Q: The target is UPF0235 protein H8F25_00490 from Synechococcaceae: MTGHRHRSPSRHNATAAEHQEEGAKALAVWIQPRASRDAVVGEREGMVAIRLQAPPVDGAANAALLRFLARRLGCPTTAVQLLRGERSRCKWVAVEGVPAAELKRRLLALGDT

The starting antibody Fv, numbered sequentially along each chain, is: VH: QVQLQQPGAELVKPGASVKLSCKASGYTFTYYGMNWVKQRPGQGLEWIGNILPVLGKVNYNERFKSKATLTVDTSSSTAYMQLSSLTSDDSAVYYCARGYSPIGGFAYWGQGTLVTVSA VL: EIVMTQAAPSVPVTPGESVSISCRSSKSLQNIDGIDYLYWFLQRPGQSPQLLIYRASERFSGVPDRFSGSGSGTAFTLRISRVEAEDVGVYYCLQVMDTPMTFGAGTKLELK

Modelled complex:
């Protein structure tokens, strides 16, 4: 029973695999608005946790997120897409030409500054 | 090797619609946006819009928003553009081009489809 | 919408000469990362556009080193040293900073 969440319960595994495949195409981030500065602060429950100075109103946090990612990753803002979670602290983003796993790796590597 | 395959030509009548295809191979289709570009004979290049195959997000040039509809079929790695209510102004070559990449972007283009709108 | 201006519609050249093609934008193309997102293409007669330069100054893989890009902000230059007959065609700049993405009108390089 240990391994894999193990086992042969294929319905259980299929559900988990479906969510992981969706996540592999886009990266989940957790947003903490009204911070003293914009920063990647680590990983939370499989999501990249990001603090933003922007308030959680009128899409300001969304715009700040896209600019922050564009700066950290060295891409134009038009290459950064907010795919899901416009009104949620949990947001799904993609960057054109960057696999989600690579995007996560790069953000977490840069997060201490 | 990255390839974008487009049919060479389409002959259509005014008022009709046409659906142009762009079949991608040699890369992970869902990682990159697909862009569509218009070029009238002897004229420059106009960006129509792009579609990001993840969730089908589309960004249109406002000038084409009522003319073009961008879709994808991820199971066949194919992007589509439908042009509606065709007029002679729509006669052009239409390219697909793979979008932004950290080490290039817009490096891979289809050969273009010549659309001719003729009574 | 960012307007891209290539002031010269054509430039005559003799093989072996060097030439510069300019492109100006109505708004800065420099991203907050300090990089200018300006692209250069060559379209030879009867062909699709071919990427030459990305991010204002980076040569795409396989592009000869006689092609170089420079400039920042709102003014950009493509330089072609020792022009060859195969360099004939129309050169376009493209900005990818804002939607809609926009091309310059093109500059045709012609042999004298």
């Amino acid at each position: 029973m240990t391994g894999h969440r193990h086992r042969s319960p294929s319905r259980h595994n299929a559900t988990a695999a479906e969510h992981q495949e969706e996540g592999a195409k886009a990266l989940a981030v957790w947003i903490q608005p009204r911070a003293s500065r914009d920063a990647v602060v680590g990983e939370r429950e499989g999501m990249v946790a990001i603090r933003l100075q922007a308030p959680p109103v009128d899409g300001a946090a969304n715009a700040a997120l896209l600019r922050f990612l564009a700066r950290r990753l060295g891409c134009p803002t038009t290459a950064v897409q907010l795919l899901r979670g416009e009104r949620s602290r949990c947001k799904w983003v993609a960057v054109e030409g960057v696999p989600a796993a690579e995007l996560k790796r790069r953000l977490l590597a840069l997060g201490d500054t | 090797q990255v390839q974008l395959q487009q049919p060479g030509a389409e002959l259509v009548k005014p008022g009709a619609s046409v659906k142009l295809s762009c079949k991608a191979s040699g890369y992970t289709f869902t990682y990159y946006g697909m862009n569509w570009v218009k070029q009238r004979p002897g004229q420059g290049l106009e960006w129509i819009g792009n579609i990001l195959p993840v969730l089908g997000k589309v960004n249109y040039n406002e000038r084409f928003k009522s003319k073009a509809t961008l879709t994808v079929d991820t199971s066949s790695s194919t992007a589509y553009m439908q042009l509606s209510s065709l007029t002679s102004d729509d006669s052009a070559v239409y390219y697909c081009a793979r979008g932004y990449s950290p080490i290039g972007g817009f490096a891979y283009w289809g050969q273009g489809t010549l659309v001719t709108v003729s009574a | 919408e960012i307007v891209m201006t290539q002031a010269a519609p054509s430039v005559p050249v003799t093989p072996g000469e060097s030439v510069s093609i300019s492109c100006r934008s109505s708004k800065s193309l420099q991203n907050i990362d300090g990089i200018d997102y300006l692209y250069w293409f060559l379209q030879r007669p009867g062909q699709s556009p071919q990427l030459l330069i990305y991010r204002a100054s980076e040569r795409f893989s396989g592009v000869p080193d006689r092609f170089s890009g420079s400039g920042s902000g709102t003014a950009f230059t493509l330089r072609i040293s020792r022009v060859e007959a195969e360099d004939v065609g129309v050169y376009y700049c493209l900005q990818v900073m804002d939607t809609p993405m926009t091309f310059g009108a093109g500059t045709k390089l012609e042999l004298k």

A: All structures and binding outcomes here are computer predictions, not measurements.

Q: Does replacing heavy Lys57 with Val and light Ile32 with Glu help or hurt binding?

A: Neither, by prediction, so the parent sequence stays. Light Glu32 keeps isoleucine's contacts with target Arg67 and Arg71 and adds a salt bridge to Arg67. Heavy Val57 only grazes target Leu83, which lysine rested against. Gain and loss may cancel.

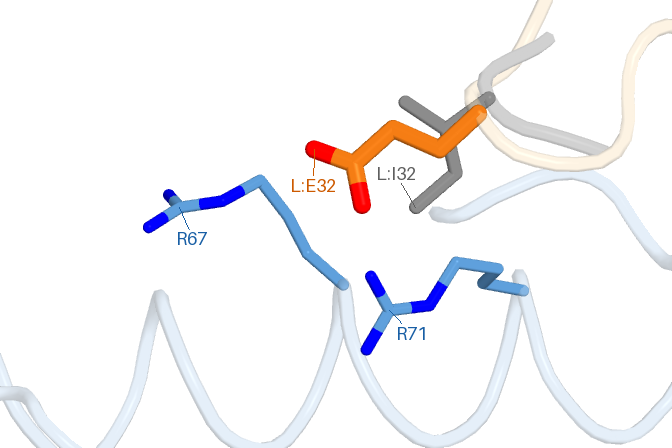
Light Ile32 to Glu beside target Arg67 and Arg71, with the old side chain gray, the new orange and target residues blue. Throughout, dashed lines are the polar contacts of just the one model drawn; the description keeps to bonds found in a majority of the models.

Q: Light Tyr37 to Gln would impair recognition. True?

A: True, as modelled. This CDR-L1 tyrosine lies against target Cys75 and Pro76 and hydrogen-bonds to the backbone of Gly74 and Cys75. The candidate has no reliable pose, perhaps because glutamine lacks a broad ring to cover that loop.

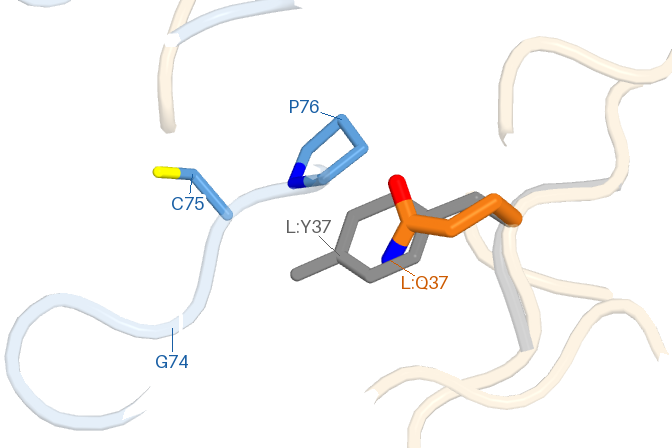
Light Tyr37 to Gln, overlaid on the parent pose near target Gly74, Cys75 and Pro76.

Q: How would you classify binding after heavy Lys57 to Trp and heavy Gly99 to His?

A: Decreased, in the prediction. Lysine leaned on target Leu83, while glycine hardly reached Glu96. Both replacements add bulk, but without a dependable pose neither can be singled out.

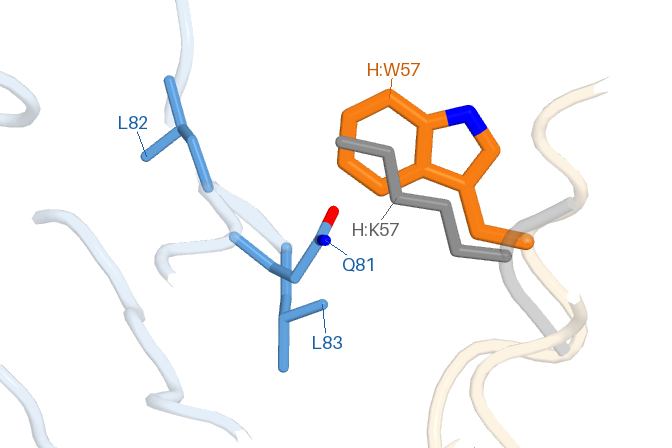
Heavy Lys57 to Trp, overlaid on the parent pose near target Gln81, Leu82 and Leu83.

Q: Do light Ile32 to Lys and light Val96 to Ala help or hurt?

A: They are predicted to hurt, and the pose becomes uncertain. Lysine may be repelled by target Arg67 and Arg71, while alanine offers less surface to target Pro76 than valine did.

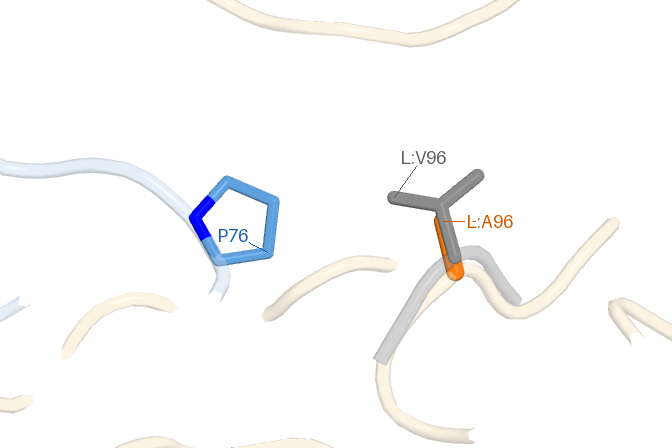
Light Val96 to Ala, overlaid on the parent pose beside target Pro76.

Q: Would heavy Asn59 to Gln with heavy Ser101 to Leu impair recognition?

A: Yes, impairment is expected, with no settled pose. Asparagine only brushed target Gln81 and serine had no lasting contact, so the contacts leave this unexplained.

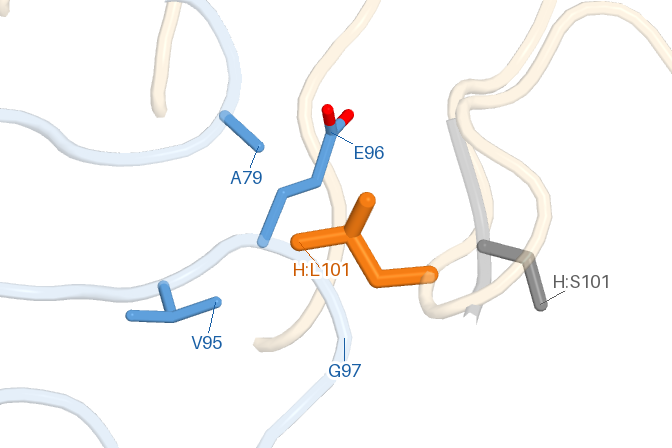
Heavy Ser101 to Leu near target Ala79, Val95, Glu96 and Gly97.

Q: Is binding increased, decreased or unchanged by heavy Tyr100 to His?

A: Predicted binding is decreased. This CDR-H3 tyrosine spans target Cys75, Pro76, Ala79 and Glu96. Smaller, more polar histidine may fill that space poorly, though no trustworthy pose emerges.

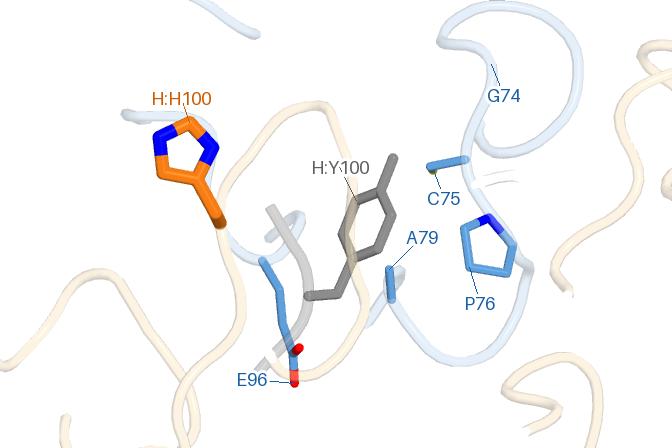
Heavy Tyr100 to His, overlaid on the parent pose near target Cys75, Pro76, Ala79 and Glu96.

Q: Do heavy Gly33 to Ser and heavy Gly99 to Arg help or hurt?

A: They help in the model, and this candidate becomes the parent sequence. Both glycines scarcely met target Glu96. Now Ser33 in CDR-H1 hydrogen-bonds to Glu96 and Gln81, while Arg99 in CDR-H3 hydrogen-bonds to target Thr78 and rests against Ala79 and Glu96. Together these seem to outweigh heavy Tyr100 losing contact with target Cys75, Pro76 and Ala79.

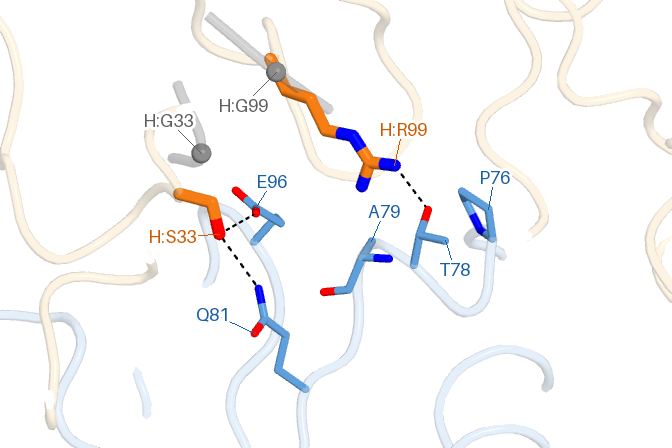
Heavy Gly33 to Ser and Gly99 to Arg near target Thr78, Ala79, Gln81 and Glu96.

Q: Light Tyr37 to Trp would impair recognition. True?

A: Not true; predicted recognition improves greatly, and the replacement is kept. Tryptophan gives up tyrosine's hydrogen bond to the target Gly74 backbone but covers Gly74, Cys75 and Pro76. Its larger ring probably suits this loop of small residues. Light Asp33 also gains a salt bridge to target Arg71, although two other hydrogen bonds disappear.

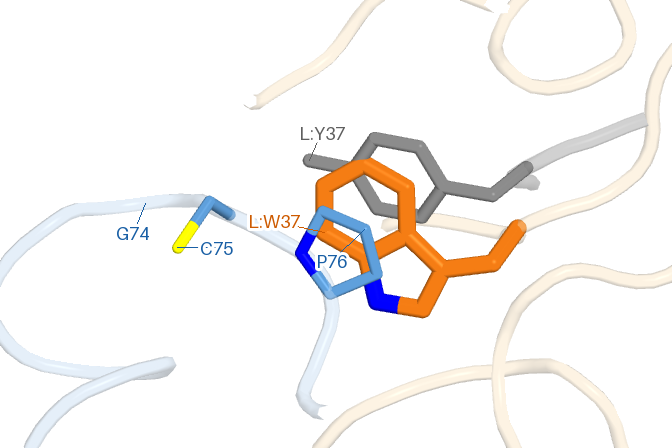
Light Tyr37 to Trp beside target Gly74, Cys75 and Pro76.

Q: How would you classify binding with heavy Tyr32 to Arg and light Trp37 to Phe?

A: Sharply decreased, by prediction, with no reliable pose. Tyrosine sat against target Gly97, and phenylalanine may cover Gly74 through Pro76 less fully than tryptophan. Either replacement could contribute.

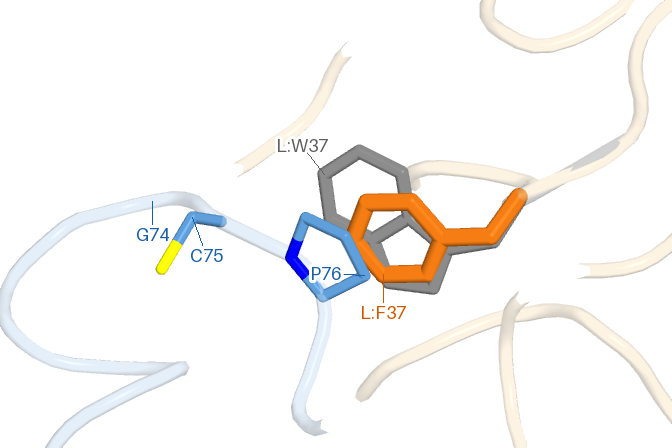
Light Trp37 to Phe, overlaid on the parent pose near target Gly74, Cys75 and Pro76.

Q: Does heavy Arg99 to His help or hurt?

A: It hurts modelled binding considerably. Histidine still touches target Ala79 and Glu96 but loses the hydrogen bond to Thr78. This lone replacement suggests that arginine's reach matters, as may its positive charge beside Glu96.

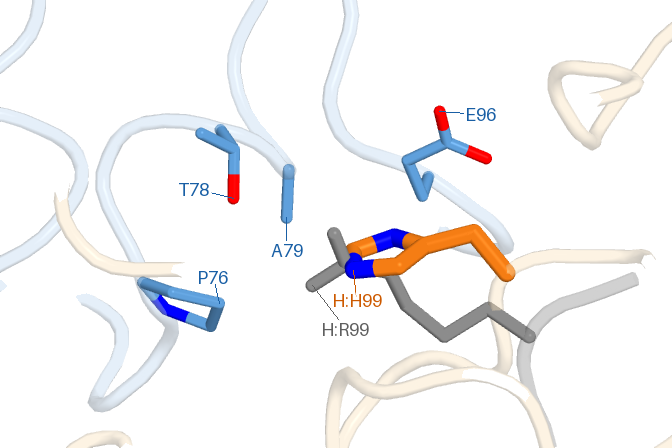
Heavy Arg99 to His near target Thr78, Ala79 and Glu96.

Q: Would heavy Tyr32 to Arg with light Val96 to Thr impair recognition?

A: Yes, according to the prediction. Arginine preserves the contact with target Gly97. Threonine keeps the backbone hydrogen bond to target Thr78 but loses Pro76, which may prefer nonpolar valine. The salt bridge from light Asp33 to target Arg71 also goes, so the cause is uncertain.

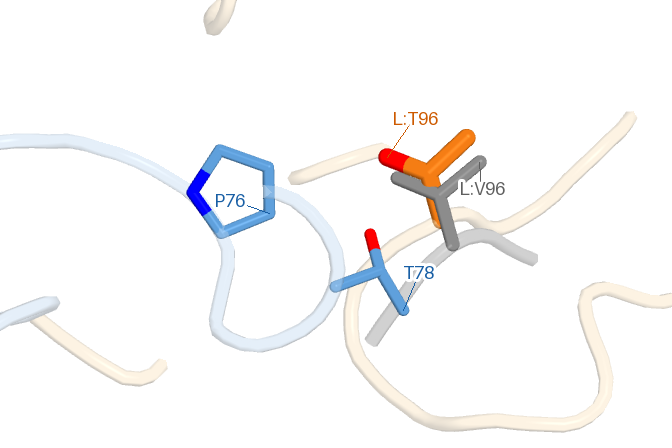
Light Val96 to Thr beside target Pro76 and Thr78.

Q: Is binding increased, decreased or unchanged by heavy Tyr32 to Thr and heavy Pro102 to Asn?

A: Decreased, as computed. Threonine loses tyrosine's contact with target Gly97, and asparagine abandons proline's contacts with Val95 and Glu96. Both losses plausibly loosen the hold on this stretch.

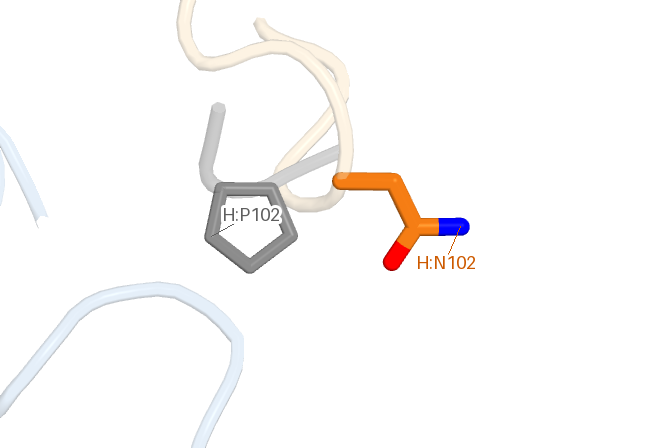
Heavy Pro102 to Asn, with the parent overlaid on the new pose and no target residue close enough to draw.

Q: Do heavy Val54 to Glu and light Val96 to Arg help or hurt?

A: They are expected to hurt badly, and no convincing pose remains. Heavy Val54 nestled against target Lys25 and Leu83, and light Val96 against Pro76. Longer, charged side chains may fit poorly at either spot.

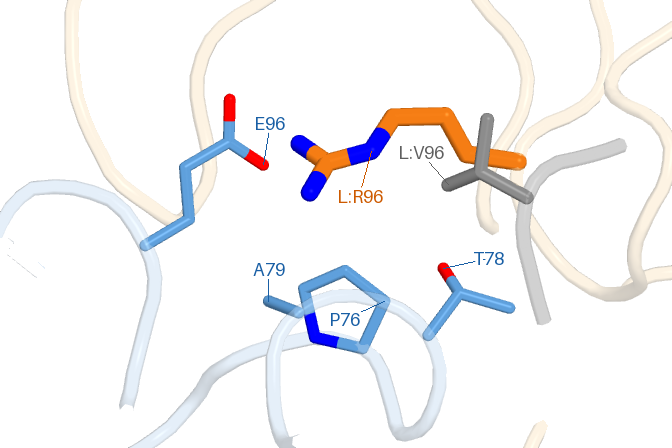
Light Val96 to Arg near target Pro76, Thr78, Ala79 and Glu96.

Q: Heavy Ile103 to Tyr with light Trp37 to Val would impair recognition. True?

A: True, and severely in the model, which leaves the pose unresolved. Both original residues touch target Cys75. Tyrosine might crowd it, while valine probably leaves much of the loop uncovered.

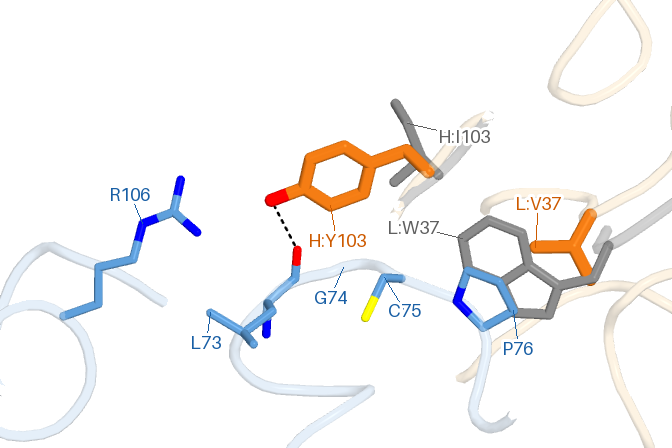
Heavy Ile103 to Tyr and light Trp37 to Val around target Gly74, Cys75 and Pro76.

Q: How would you classify binding after heavy Leu52 to Phe and heavy Pro102 to Glu?

A: Increased, by prediction, and both enter the parent sequence. Phenylalanine rests on target Gln81 as leucine did. Where proline touched target Val95 and Glu96, glutamate contacts Cys75, Glu96 and Val98, makes a backbone-to-backbone hydrogen bond with Glu96, and forms a salt bridge with Arg106. These may outweigh losses elsewhere, including light Asp33's salt bridge, though neither replacement is tested alone.

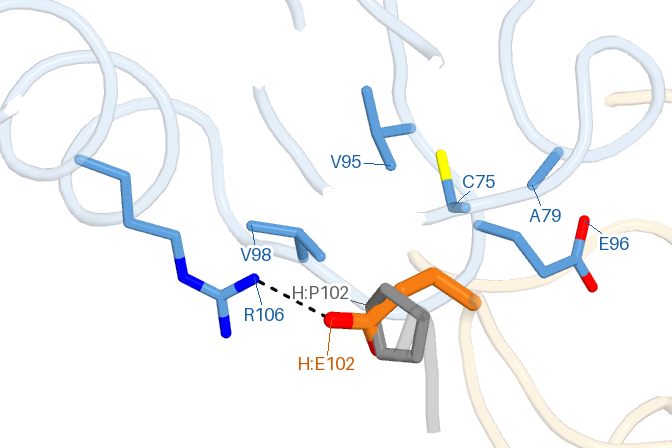
Heavy Pro102 to Glu near target Cys75, Glu96, Val98 and Arg106.

Q: Do heavy Ser33 to Asp and heavy Val58 to Ile help or hurt?

A: They hurt predicted binding substantially. Aspartate gains a hydrogen bond to target Gln81 but trades serine's side-chain bond to Glu96 for a negative charge close to that glutamate. Heavy position 58 has no lasting target contact either way, so repulsion is the likelier explanation.

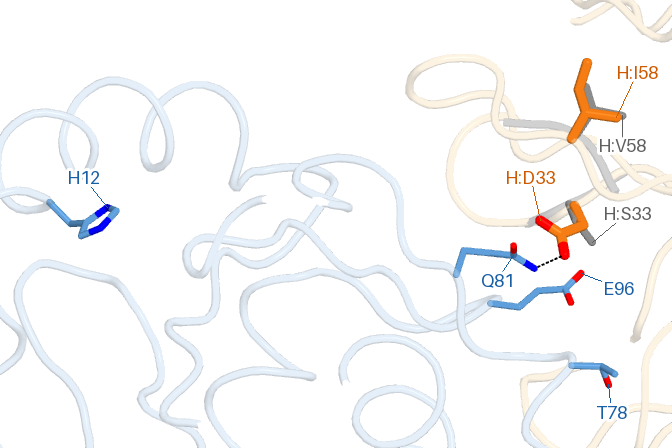
Heavy Ser33 to Asp and Val58 to Ile, with target Thr78, Gln81 and Glu96.

Q: Which design is best overall?

A: The one carrying heavy Ser33, Phe52, Arg99 and Glu102 with light Trp37. It has a confidently modelled interface and is predicted to bind far better than the start.

Its sequence is: VH: QVQLQQPGAELVKPGASVKLSCKASGYTFTYYSMNWVKQRPGQGLEWIGNIFPVLGKVNYNERFKSKATLTVDTSSSTAYMQLSSLTSDDSAVYYCARRYSEIGGFAYWGQGTLVTVSA VL: EIVMTQAAPSVPVTPGESVSISCRSSKSLQNIDGIDWLYWFLQRPGQSPQLLIYRASERFSGVPDRFSGSGSGTAFTLRISRVEAEDVGVYYCLQVMDTPMTFGAGTKLELK

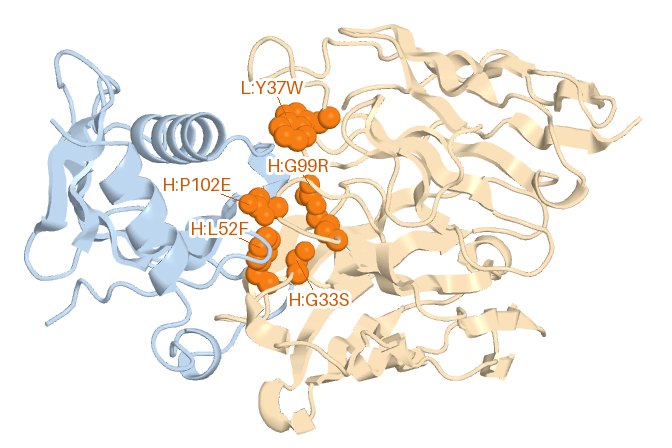
The final complex, with the target pale blue, the binder pale orange and side chains differing from the start as orange spheres.

Q: What does this target want from a binder?

A: The predictions favor a broad aromatic ring, light Trp37, over target Gly74 through Pro76. Around target Glu96 they favor a small, neutral hydrogen-bonding residue, heavy Ser33, and long, positive heavy Arg99 reaching to Thr78. Acidic heavy Glu102 appears to suit target Arg106.

With less certainty, since the evidence comes from paired replacements, they favor keeping heavy Tyr32 against target Gly97 and nonpolar heavy Val54, heavy Ile103 and light Val96 against target Leu83, Cys75 and Pro76, respectively. They argue against smaller side chains at light 37, histidine at heavy 99 or 100, and probably an acid at heavy 33 or a positive charge at light 32.